The target is the putative chemotaxis response regulator receiver protein CheY from Nitrosopumilus.

Target sequence: MKPTVLIVDDDQETAEIMSDLLSLRSIEVLALGYNGKEAVELYQKHSPDVVMMDYWMPEFDGLYGLQGIRNIDSEAKVIIITGSPDHECSKELFESKPSAVIQKPFDTNKLIALIDKISLGDVVKVDTKTKKS

Starting nanobody, numbered sequentially rather than by an antibody scheme: EVQLLESGGGLVQPGGSLRLSCAASGFTFSKHYMSWVRQAPGKGPEWVSGITSDGAYTYYADSVKGRFTISRDNSKNTLYLQMNSLRAEDTAVYYCAKREHDDGGSAEYYRGQGTLVTVSS

All structures and effects below are computed predictions, and none has been checked by experiment.

The first candidate combines H101→Q and G105→W in CDR3, and it is predicted to underperform the parent sequence, here the starting nanobody. In the parent, H101 grazes target Q12, while G105 lies lightly against target A31, L32, L42 and H46. The mutant cannot be placed reliably on the target. Tryptophan may be too bulky here, but neither mutation can be blamed individually.

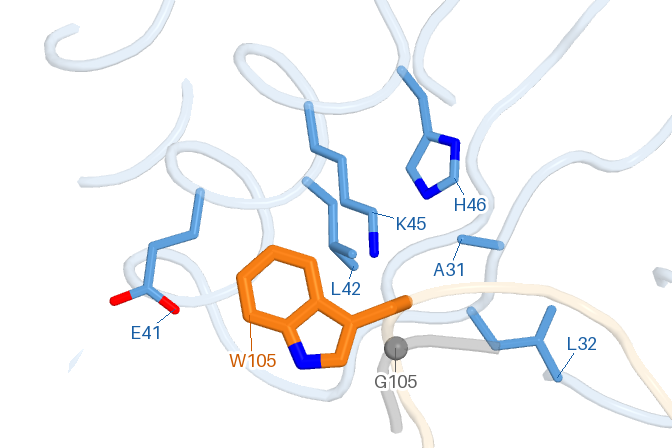
G105→W, with the old residue in gray, the new one in orange, and target A31, L32, E41, L42, K45 and H46 in blue. Dashes in these pictures mark polar contacts in a single prediction; the text follows the consensus of the predictions, so the two can differ.

For G105→S alone, the predicted binding outlook is negative. Glycine's light contact with the patch around target L32 gives way to an uncertain binding orientation. Since serine is small, the position may have little room for any side chain, or may need glycine's backbone flexibility.

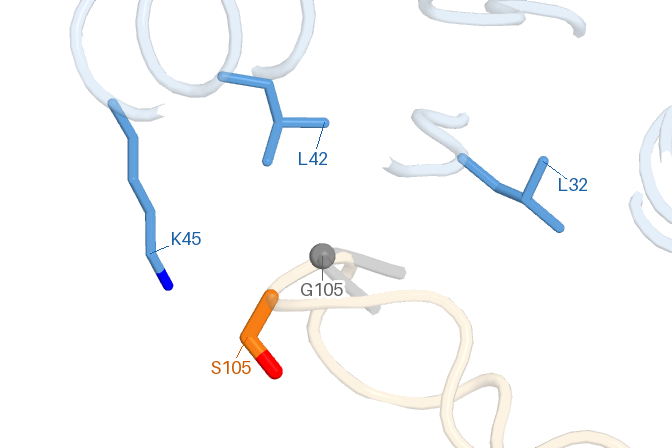
G105→S laid onto the parent's pose, near target L32, L42 and K45.

The R99→S mutation in CDR3 hurts modelled binding. Arginine rests against target E16, whereas the serine variant has no dependable placement. Serine lacks both the reach and the positive charge that probably suit this acidic helix.

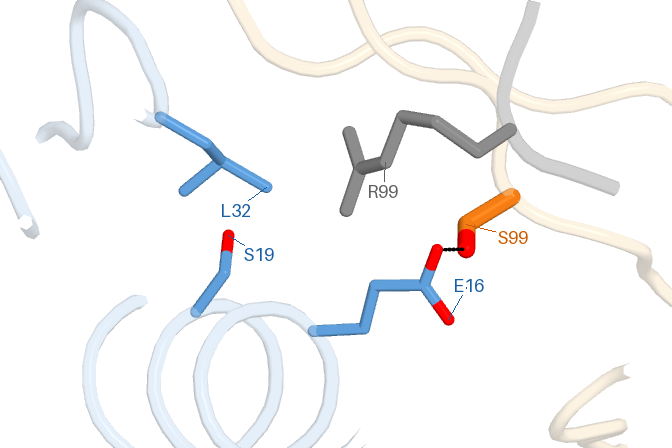
R99→S with target E16, S19 and L32.

With T52→N in CDR2, the parent sequence is expected to remain the better binder. Threonine sits against target E13, and with asparagine the complex is too uncertain to read contacts from. Threonine's compact, branched shape may fit better than a longer amide.

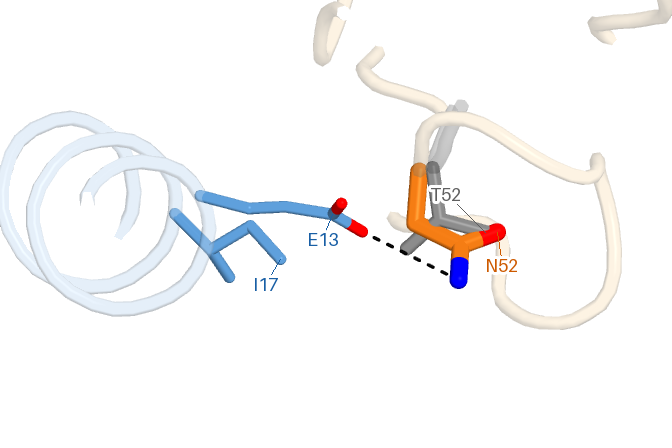
T52→N with target E13 and I17.

According to the model, G104→A likely enhances binding. Glycine at this CDR3 position has no consistent contact, while alanine nestles against target Y34 in a loop and E38 in a helix. The added methyl plausibly fills a small gap and may also restrain CDR3. This candidate becomes the parent sequence.

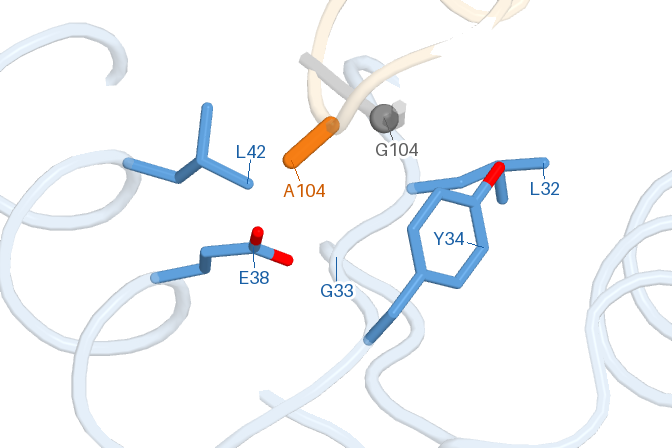
G104→A with target L32, G33, Y34, E38 and L42.

Next is A107→N, also in CDR3, and the binder is predicted to outperform its parent. Alanine only leans on target V29. Asparagine keeps that contact, reaches target L32, and hydrogen bonds to target S19 and the V29 backbone. An amide can both donate and accept hydrogen bonds, which seems well suited to bridging this helix and loop. N107 is carried forward with A104.

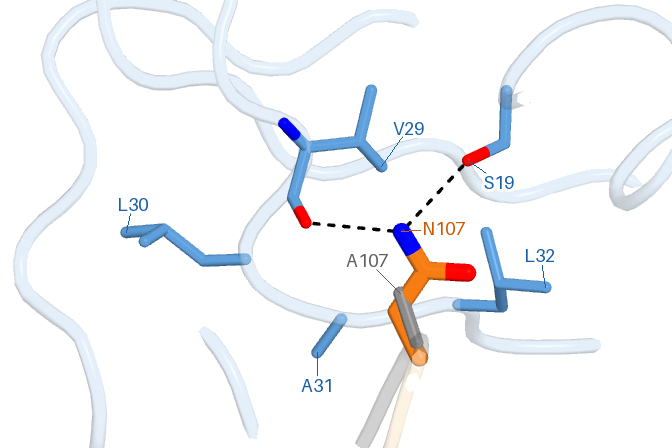
A107→N with target S19, V29, L30, A31 and L32.

The computed binding outlook for G105→V is negative. In the current parent, G105 forms a backbone-to-backbone hydrogen bond with target L32. Valine loses it and merely brushes the surrounding patch, while binder N107 also loses its contact with target L32. The side chain probably holds CDR3 away from the target loop.

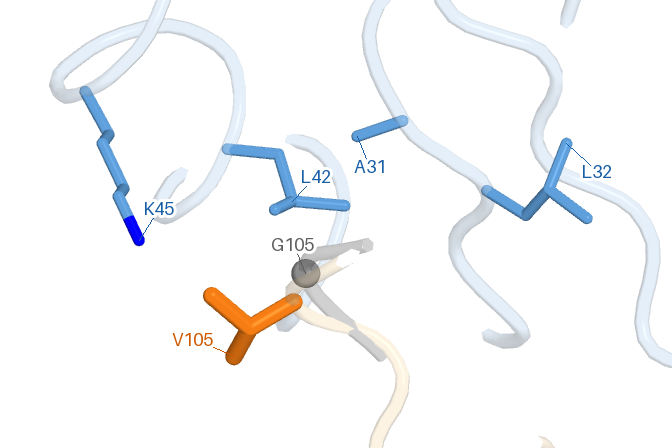
G105→V with target A31, L32, L42 and K45.

Together, R99→S and S106→T severely hurt predicted binding. By now R99 lies against target E16, hydrogen bonds to its backbone and to target S19, and forms a salt bridge with target D20. S106 only skims target A31 and L32. The double mutant has no trustworthy bound arrangement. Losing arginine is the more obvious suspect, though this candidate cannot separate the two.

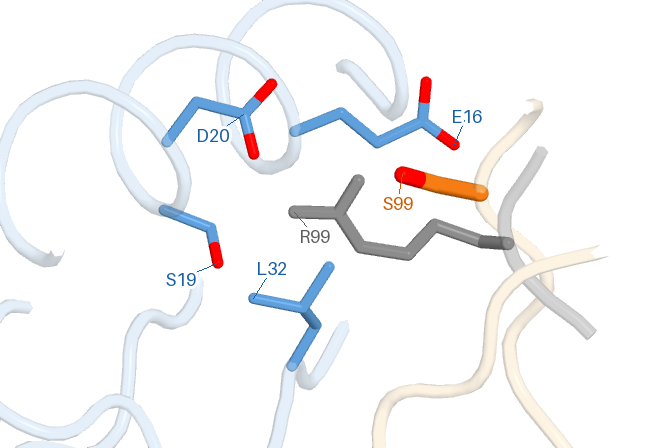
R99→S with target E16, S19, D20 and L32.

If Y59→L is made in CDR2, the parent sequence is expected to be the better binder by far. Tyrosine covers target I17, and the leucine variant cannot be positioned with confidence. Leucine should be chemically compatible with isoleucine, so hydrophobicity alone appears insufficient here.

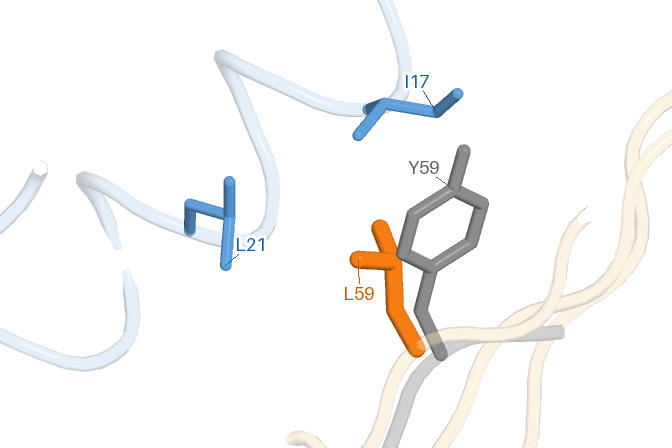
Y59→L with target I17 and L21.

The model suggests that G105→I greatly diminishes binding. Like valine, isoleucine trades the backbone hydrogen bond to target L32 for glancing contacts and costs N107 its contact with that residue. A104 also comes away from target E38. Every replacement tried at 105 is consistent with a close backbone approach that glycine permits best.

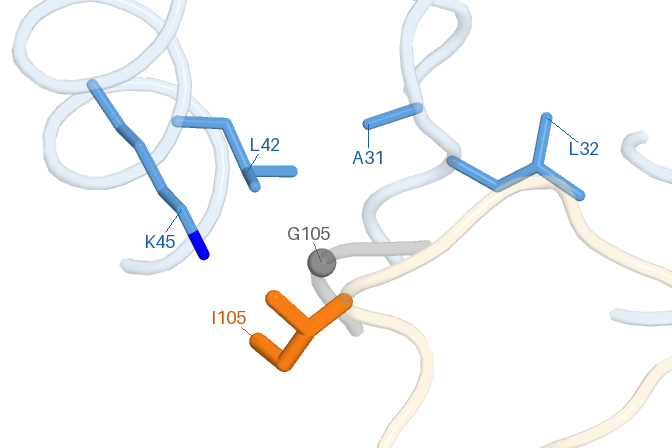
G105→I with target A31, L32, L42 and K45.

The candidate pairing T52→N with A104→G is predicted to underperform the parent by a wide margin. N52 hardly reaches target E13, and G104 gives up alanine's contacts with target Y34 and E38. Binder S35 also loses its hydrogen bond to target D20, and N107 leaves target L32. Both asparagine at 52 and glycine at 104 are the poorer option in the earlier single comparisons, so both probably contribute.

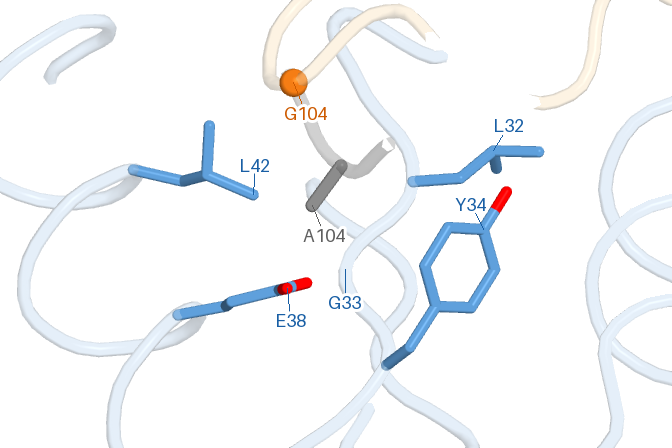
A104→G with target L32, G33, Y34, E38 and L42.

For R99→S alone on the current parent, the predicted binding outlook is strongly negative. Arginine's network with target E16, S19 and D20 is removed, and again no reliable complex emerges. This mutation is therefore enough for a large drop without any change at 106.

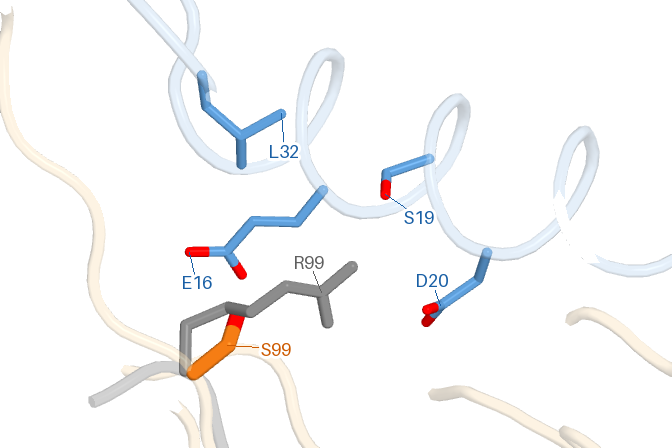
R99→S laid onto the parent's pose, with target E16, S19, D20 and L32.

The Y33→M mutation in CDR1 badly hurts modelled binding. Tyrosine spans target E13, E16, I17 and D20 along the helix and hydrogen bonds to D20. With methionine, the binder's placement is unresolved. A flexible thioether offers neither a broad ring nor a hydroxyl, and either loss could matter.

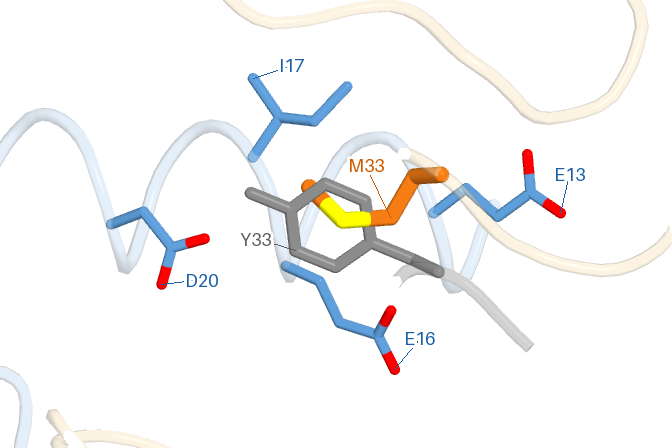
Y33→M with target E13, E16, I17 and D20.

With Y59→V and Y109→K together, the parent sequence is expected to be outperformed as a binder. Valine keeps the contact with target I17, while lysine in CDR3 replaces tyrosine's hydrogen bond to target D20 with a salt bridge. R99 gives up its bonds to target S19 and D20, instead contacting target L32 and hydrogen bonding to target Y34. Binder S35 also loses its bond to D20. Lysine may take over the acidic partner and free arginine to work elsewhere, but this comparison cannot divide the credit. Both mutations are carried forward.

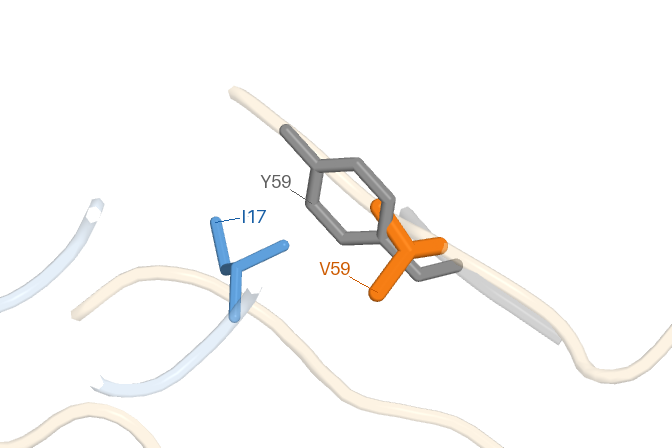
Y59→V with target I17.

Going by the model, the reversion K109→Y likely diminishes binding sharply. The salt bridge to target D20 disappears, and this time tyrosine finds no stable contact. Y33 gains a backbone hydrogen bond to target E13, but W47, T52 and R99 lose their interactions with target L21, E13 and Y34, respectively. Since V59 is retained, this isolates lysine as important in this background. It gives no evidence that valine is an improvement by itself.

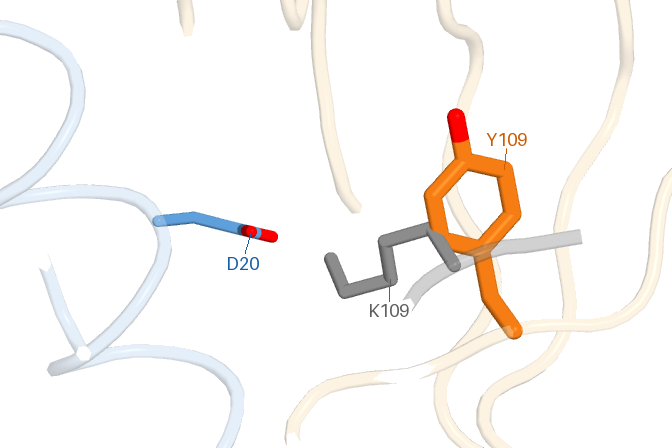
K109→Y with target D20.

With N107→L, the binder is predicted to fall far short of its parent. Leucine rests on target A31 but abandons asparagine's interactions with target S19, V29 and L32, and R99 loses its hydrogen bond to target Y34. The two side chains are broadly similar in size, so the amide's hydrogen bonding probably explains its advantage over leucine, as over alanine.

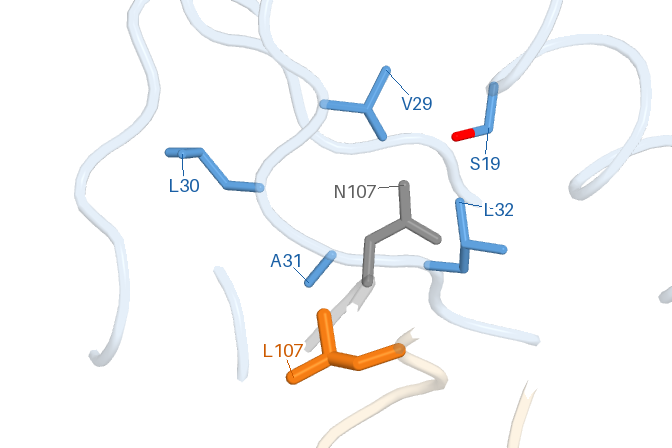
N107→L with target S19, V29, L30, A31 and L32.

The computed binding outlook for D102→W in CDR3 is about neutral. Aspartate makes only marginal contact with target Q12 and Y34, while the tryptophan variant has a backbone hydrogen bond to Y34. The contacts do not explain why this brings no clear gain, and the parent keeps D102.

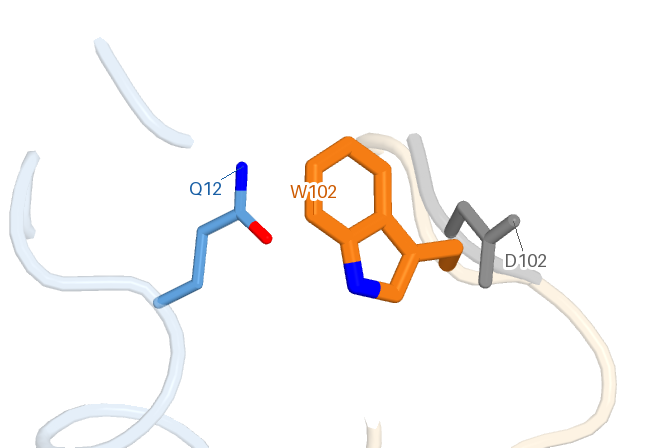
D102→W with target Q12.

The best design overall carries Y59→V, G104→A, A107→N and Y109→K. It is predicted to bind far better than the starting nanobody, and its interface is modelled with confidence.

Final sequence: EVQLLESGGGLVQPGGSLRLSCAASGFTFSKHYMSWVRQAPGKGPEWVSGITSDGAYTVYADSVKGRFTISRDNSKNTLYLQMNSLRAEDTAVYYCAKREHDDAGSNEKYRGQGTLVTVSS

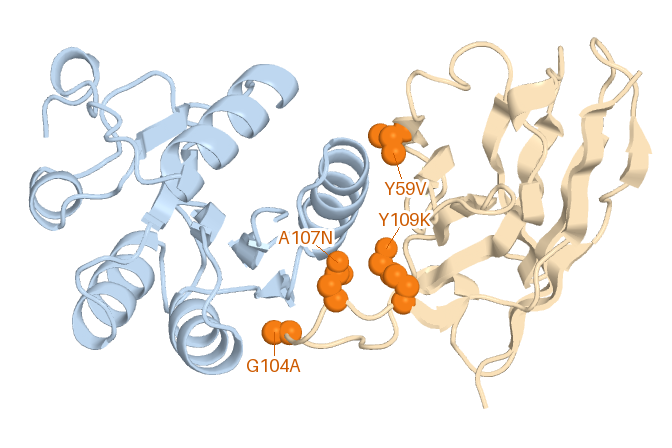
The whole final complex, with the target in pale blue, the binder in pale orange, and side chains that differ from the start as orange spheres.

The predictions favor a binder that holds both the target's acidic helix and the neighboring stretch from V29 to Y34. On the helix, they favor aromatic Y33 across target E13 to D20, compact T52 against target E13, and positively charged K109 paired with target D20. Position 59 covers target I17 with tyrosine, or with valine alongside K109. S53 hydrogen bonds to target E13, and framework W47 and A61 extend the interface to target L24, although no candidate varies these three.

The long, positive side chain of R99 links target E16 to L32 and Y34. The rest of CDR3 does best with a small alanine at 104 against target Y34 and E38, glycine at 105 for backbone pairing with target L32, and asparagine at 107 for hydrogen bonds to target S19 and V29. The predictions argue against adding a side chain at 105, shortening R99 to serine, returning 104 to glycine or 109 to tyrosine, and placing methionine at 33, asparagine at 52, or leucine at 59 or 107.